# Mutations at the interface of a minibinder with Desulfitobacterium pyruvate kinase

The starting design was an 84-residue helical minibinder against pyruvate kinase from Desulfitobacterium, of which the sequence here may be a single domain.

Target sequence: MKGIIDRFEGEFAVIEQEDRVIINVPRHALPREAKEGDSLVLSNGEYLIDPSETAKRKKRIEELSRELWE

Starting binder: SRVQLLIDVVKQIFKEFGSEEGRDKVEELLSGLRVLAKESGKEKRRELARKIYNIAEKIRDDPGVPYAVKQIAEIVMRFLRGYQ

Backbone model:
Amino acid sequence: MKGIIDRFEGEFAVIEQEDRVIINVPRHALPREAKEGDSLVLSNGEYLIDPSETAKRKKRIEELSRELWE
Amino acid sequence: SRVQLLIDVVKQIFKEFGSEEGRDKVEELLSGLRVLAKESGKEKRRELARKIYNIAEKIRDDPGVPYAVKQIAEIVMRFLRGYQ
């Protein structure tokens, strides 16, 4: 599974997966440092933050918006 | 115009990262920005920019809004801060 933490609702994280599939994952099942906007992967039954994919998303938005700030 | 550039950027970010959830919020921002893009009056432009900024701030702070839409709202706010 790959997805993005869309938001937190109480004790659950709302995760948007590929093809806009939404799942709810308990916060305690995620890394403690997990934040809205982090990309996640499920590896060997464990949810991990994917820092490379998280950085790609941030970089792409910066690229798209770069001209606004020049 | 630079407002038209912002409109194009918002549309592209939503295309790449958005979903049907939150489309109404993004369209609300775009609708306001389109009016601003056509306004030539200096004082009216400032008033429109402030109104759009407040709309974007409410979107950013709404916990029920998708993350991509919050990111768009933050970009709109940052851009319009320079209008003040």

All structures and binding effects below were computed, and experiments might show otherwise.

Binder helix 1 lay along a target helix. Its Leu5, Leu6, Val9, Gln12 and Ile13 covered the patch around target Leu64 and Leu68, its Glu16 paired with target Arg60, and its Phe17 rested against target Arg57, Arg60 and Ile61. Binder helix 4 ran from Tyr67, beside target Asp6, to Ile75, Arg78 and Phe79 around target Trp69. Each mutant was built on and compared with the reference, the best design up to that point.

## The two contact helices

Scoring Q71K suggested essentially unchanged binding. Binder Gln71 had hydrogen-bonded to target Arg57, whereas lysine only grazed target Ile61, so that bond appeared dispensable. The mutation was not kept.

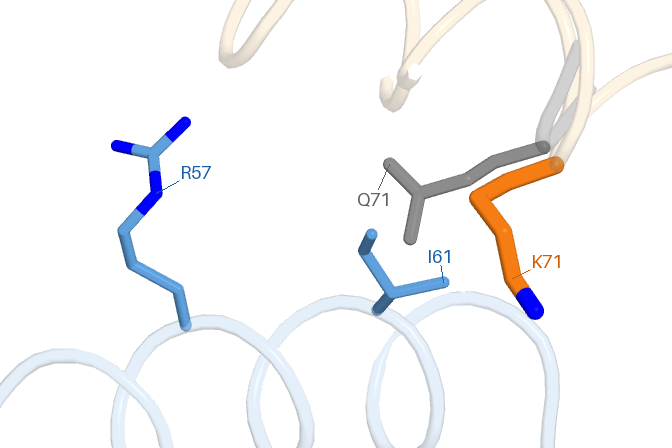
Q71K with target Arg57 and Ile61, showing the old side chain in gray, the new one in orange and target residues in blue. Dashes in these pictures mark polar contacts in a single prediction; only those that persist from model to model count as bonds in the text.

L5N+E21Q+P63Y+R78Y was scored as a predicted loss. Binder Asn5 gave up most of leucine's packing against target Glu67 and Leu68, and binder Gln21 reduced a salt bridge with target Arg7 to a hydrogen bond. Either could have been costly. Binder Tyr63 only brushed target Phe8, while Tyr78 stayed against target Trp69.

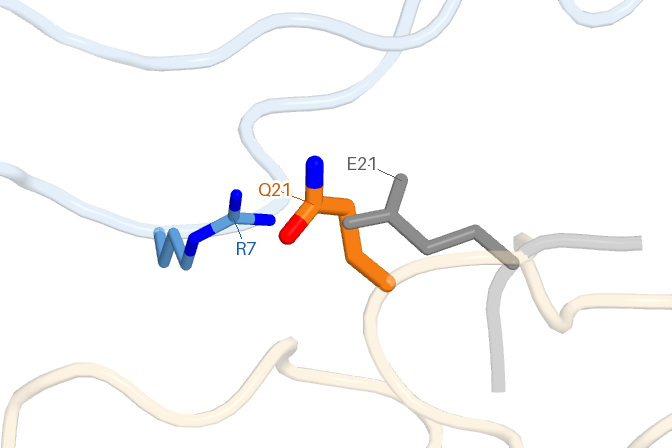
E21Q with target Arg7.

In the L6E+E16K+R78L mutant, predicted binding was far weaker than in the reference. No reliable pose emerged, leaving only the old contacts as a guide. Binder Leu6 had met target Leu68, a poor neighbor for a charge, and binder Arg78 had lain against target Trp69. E16K plausibly turned attraction to target Arg60 into repulsion.

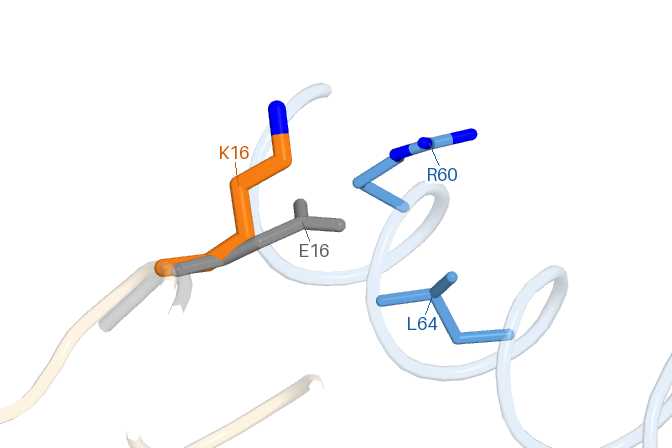
E16K with target Arg60 and Leu64.

There was reason to expect much weaker binding from L5F+F17N+S19M+R78Q. This binder could not be placed with confidence either. A small polar asparagine probably could not replace binder Phe17 against target Ile61 and the flanking arginines, although the other mutations may have shared the blame.

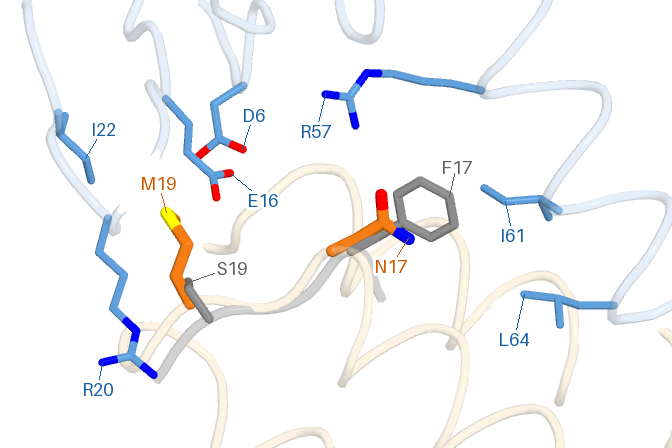
F17N and S19M with target Asp6, Glu16, Arg20, Ile22, Arg57, Ile61 and Leu64.

Scoring V9W+P63Y+R78F suggested far poorer binding. Binder Val9 had fitted among target Leu64, Ser65 and Leu68, where tryptophan may have been too bulky. With no dependable pose and three simultaneous mutations, the cause remained uncertain.

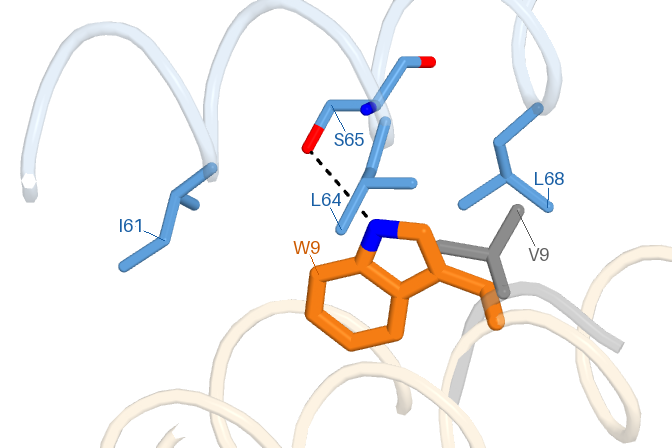
V9W with target Ile61, Leu64, Ser65 and Leu68.

For K15S+A68Y+Q71K, the computed verdict was neutral. Binder Lys71 traded the hydrogen bond to target Arg57 for packing against target Ile61, binder Tyr68 found no steady partner, and Ser15 only skimmed target Arg20. New contacts from binder Pro66 and Ile75 brought no net benefit, and the starting design remained the reference.

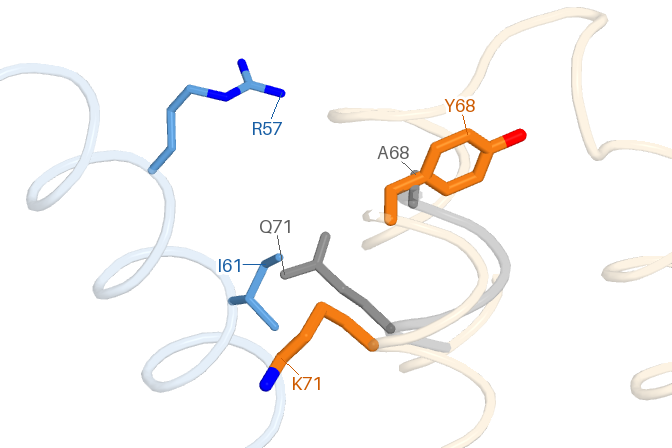
Q71K and A68Y with target Arg57 and Ile61.

## Around target Leu68 and Trp69

In the A37S+G64K+F79W+G82R mutant, modelled binding was stronger than in the reference. Binder Trp79 kept phenylalanine's contacts with target Leu68 and Trp69 using a larger ring, and binder Arg82 hydrogen-bonded to the backbone of target Trp69, which glycine had not engaged. These seemed likelier contributors than binder Ser37, away from the target, or Lys64, at the fringe of target Arg7, but none was isolated. Some contacts from binder Arg2, Val9 and Ile75 were lost. All four mutations were carried forward.

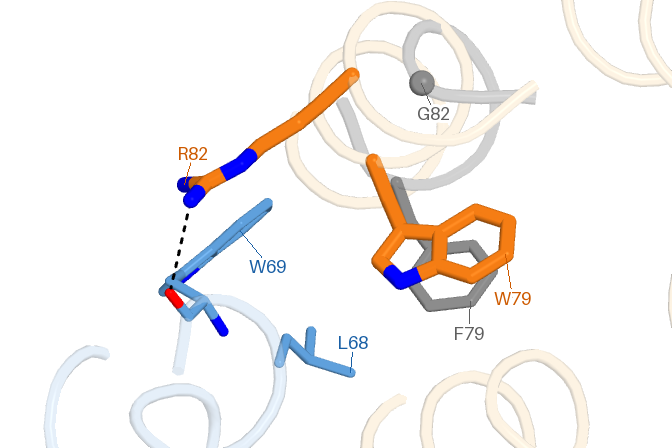
F79W and G82R with target Leu68 and Trp69.

V9L was expected to weaken binding. The leucine reached target Leu64 but left target Leu68, while binder Leu5 lost its hold on target Leu68 and binder Ile13 on target Leu64. A larger side chain here seemed to displace its neighbors, consistent with the earlier tryptophan mutant.

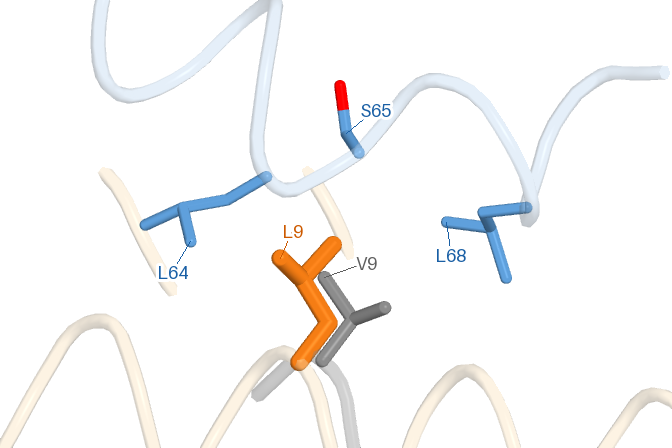
V9L with target Leu64, Ser65 and Leu68.

## The binder loops and the periphery

Scoring E20P suggested no real change in binding, and it was not kept. Neither residue at this binder loop position made steady contact with the target, and the loop apparently tolerated proline's restricted backbone.

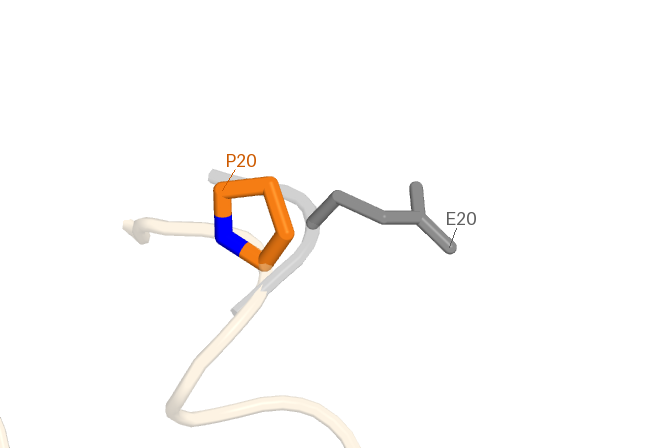
E20P, with no target residue close enough to draw.

The predicted verdict on E21R+A68S+Q71F was a loss. Binder residue 21 switched its salt bridge from target Arg7 to target Glu16, which also gained a hydrogen bond from binder Ser19, but binder Gly18 lost its backbone bond to target Arg20. Binder Phe71 met target Ile61 instead of Arg57, and binder Ser68 had no steady contact. The altered loop contacts were one possible cause.

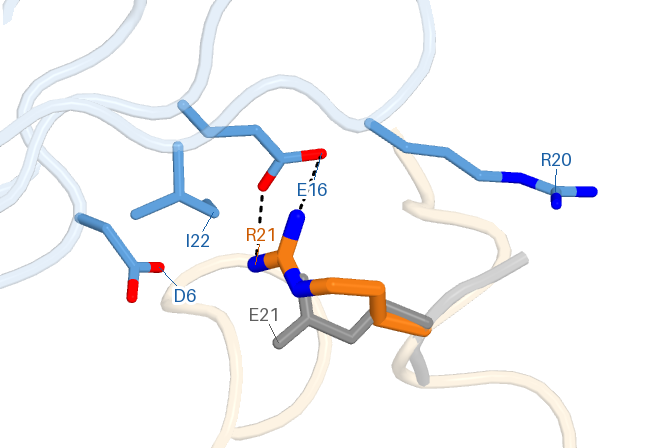
E21R, with the old binder laid onto the new pose, beside target Asp6, Glu16, Arg20 and Ile22.

In the K58R mutant, computed binding was about as strong as in the reference. The swap preserved a positive charge on binder helix 3, outside the interface, and was not retained.

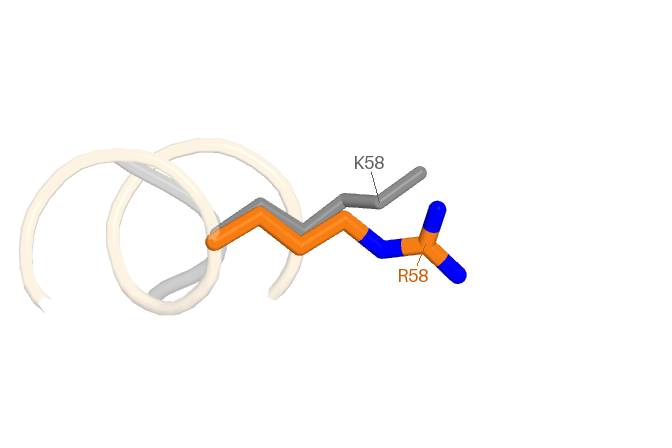
K58R, with no target residue near enough to show.

There was reason to expect weaker binding from G18E+A68D+R78S. Binder Glu18 and Asp68 formed salt bridges with target Arg20 and Arg57, respectively, and binder Ser78 still touched target Trp69. Binder Gln71 lost its bond to target Arg57, but that had seemed harmless in Q71K. The contacts therefore did not readily explain the result, though new salt bridges need not repay the cost of removing water from charges.

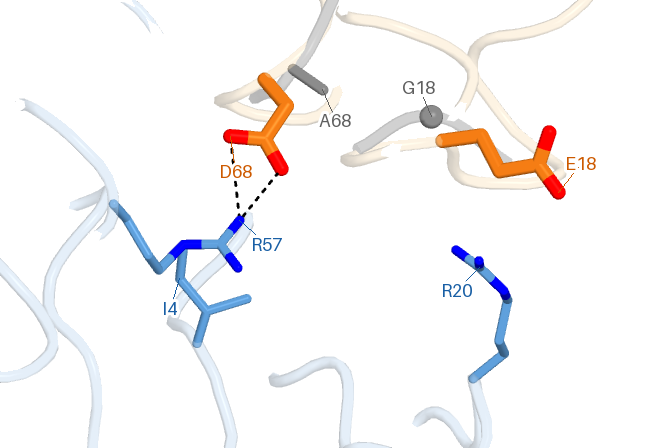
G18E and A68D with target Ile4, Arg20 and Arg57.

## Along the target helix from Arg57 to Leu64

Scoring E16D+K64F+Y83Q suggested poorer binding. Binder Asp16 kept the salt bridge to target Arg60, and binder Phe64 settled against target Glu9. Binder Gln83 lost tyrosine's packing against target Trp69, although binder Ile75 regained contact there. The missing ring or the shorter acid may have been responsible.

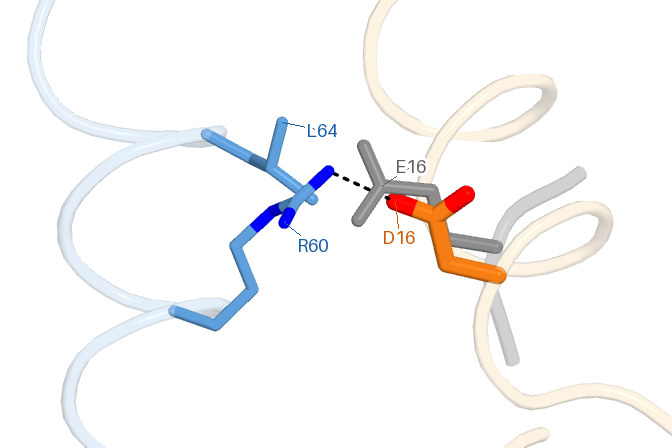
E16D with target Arg60 and Leu64.

I13L was scored as neutral for predicted binding and was not kept. Leucine preserved the contact with target Leu64 and added target Ile61, while binder Glu16 and Tyr67 gained packing against target Arg60 and Arg57, respectively. The site appeared to accept either hydrophobic isomer.

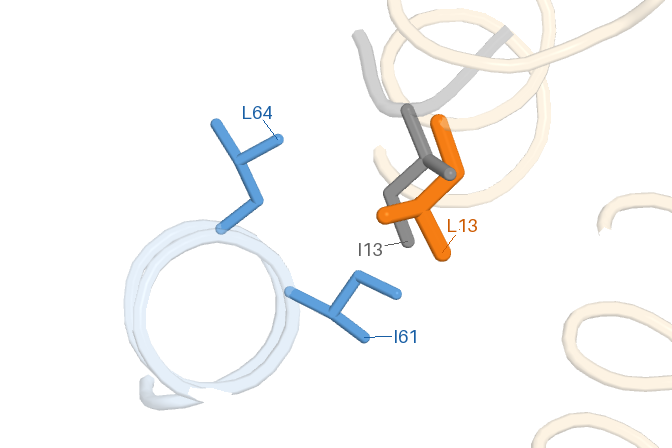
I13L with target Ile61 and Leu64.

In the A68E mutant, predicted binding was weaker than in the reference. Binder Ala68 had lightly touched target Arg57, whereas glutamate sat near the like charge of target Glu16, and binder Gln71 again lost its hydrogen bond. Repulsion was a plausible cause, and the earlier aspartate mutant was also consistent with acids suiting this position poorly.

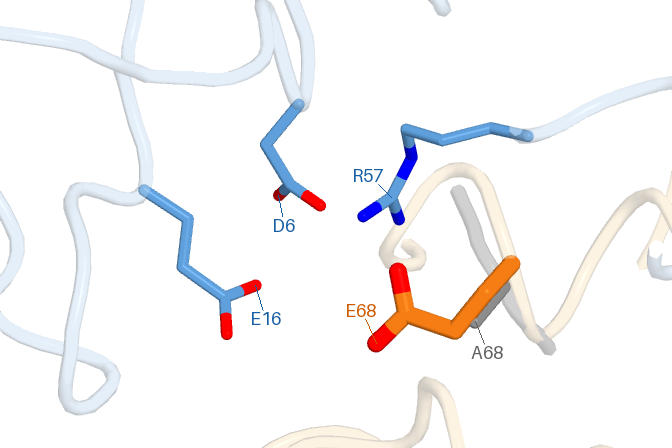
A68E with target Asp6, Glu16 and Arg57.

## The target strands around Asp6

There was reason to expect much stronger binding from S40D+P66A+A68Y. Binder Tyr68 packed against target Ile4 and Ile61 and hydrogen-bonded to target Arg57, which binder Gln71 released. Binder Asp40 made no steady contact, Ala66 only brushed target Asp6 and Arg7, and binder Glu21 came near the like charge of target Asp6. All three mutations were carried forward.

Tyrosine, with a ring for the two isoleucines and a polar group for the arginine, offered the clearest explanation. Yet it had found no steady partner in K15S+A68Y+Q71K. Binder Lys71 may have competed for target Ile61 there, or replacing Pro66 may have freed the binder loop here, so A68Y could not be credited alone.

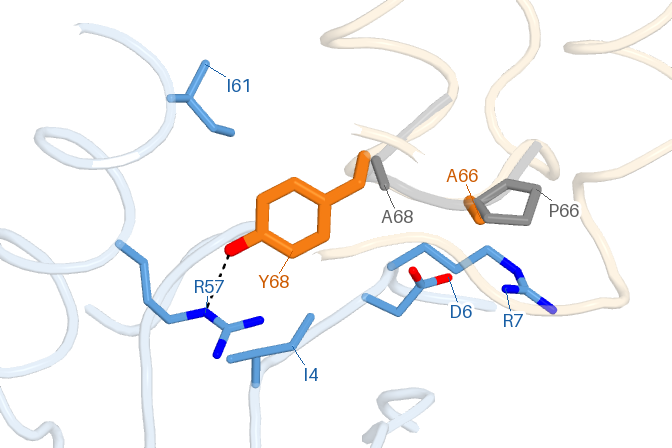
A68Y and P66A with target Ile4, Asp6, Arg7, Arg57 and Ile61.

Scoring L5G+Q12N+Y67H suggested far poorer binding. Binder His67 kept tyrosine's contacts and added a hydrogen bond to target Glu36. However, the smaller Gly5 and Asn12 nearly lost contact with the target helix, and binder Tyr68 lost its bond to target Arg57 and its packing against target Ile61. Glycine may also have destabilized binder helix 1. New contacts from binder Val9, Glu16 and Phe17 did not compensate.

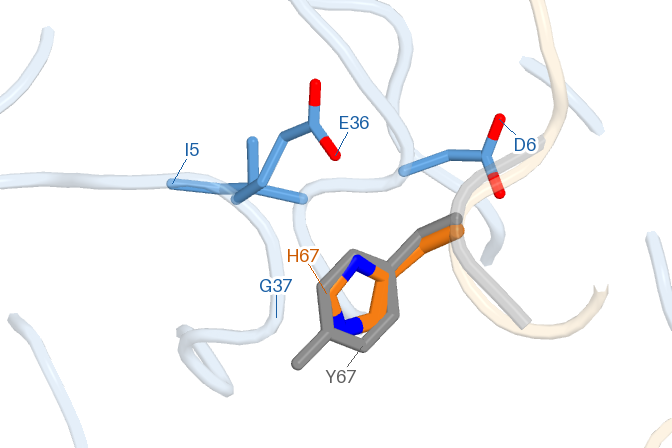
Y67H with target Ile5, Asp6, Glu36 and Gly37.

The computed verdict on S19R was a gain. Serine had scarcely reached the target, whereas arginine formed salt bridges with target Asp6 and Glu16 and lay against target Arg20 and Ile22. The close approach of binder Glu21 to target Asp6 disappeared, and binder Tyr83 gained a hydrogen bond to the backbone of target Leu68. These changes apparently outweighed the nearby positive charge of target Arg7, and the mutation was kept.

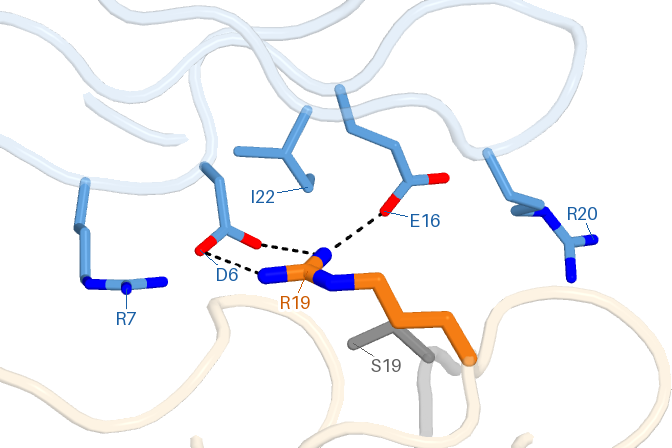
S19R with target Asp6, Arg7, Glu16, Arg20 and Ile22.

## The whole interface

The best design carried S19R+A37S+S40D+G64K+P66A+A68Y+F79W+G82R. It had a confidently modelled interface and was predicted to bind far better than the starting design.

Final binder: SRVQLLIDVVKQIFKEFGREEGRDKVEELLSGLRVLSKEDGKEKRRELARKIYNIAEKIRDDPKVAYYVKQIAEIVMRWLRRYQ

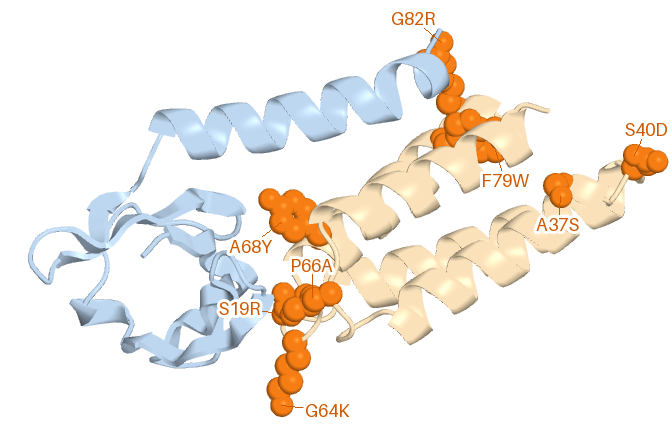
The final complex, with the target in pale blue, the binder in pale orange and side chains that differ from the start as orange spheres.

Along the target helix, the predictions favored a closely fitted, largely hydrophobic binder face: leucines at 5 and 6, a compact valine at 9, glutamine at 12, isoleucine or leucine at 13 and phenylalanine at 17, with binder Glu16 opposite target Arg60. Around target Leu68 and Trp69, they favored binder aromatics at 79 and 83 and arginines at 78 and 82. Toward the target strands, the preferred binder had Arg19 reaching target Asp6 and Glu16, Glu21 paired with target Arg7, Tyr67 and Lys70 beside target Glu36, and Tyr68 spanning target Ile4 and Ile61, accompanied by binder Ala66. Many of these preferences rested on combined mutations.

The predictions argued against extra bulk at binder position 9 and an acid at 68 and, less directly, against small or polar replacements on the hydrophobic face or charge reversals at 16 and 21. Added contacts alone did not ensure better predicted binding, and the clearest gain from a single mutation came from a long, positive side chain that reached two target acids.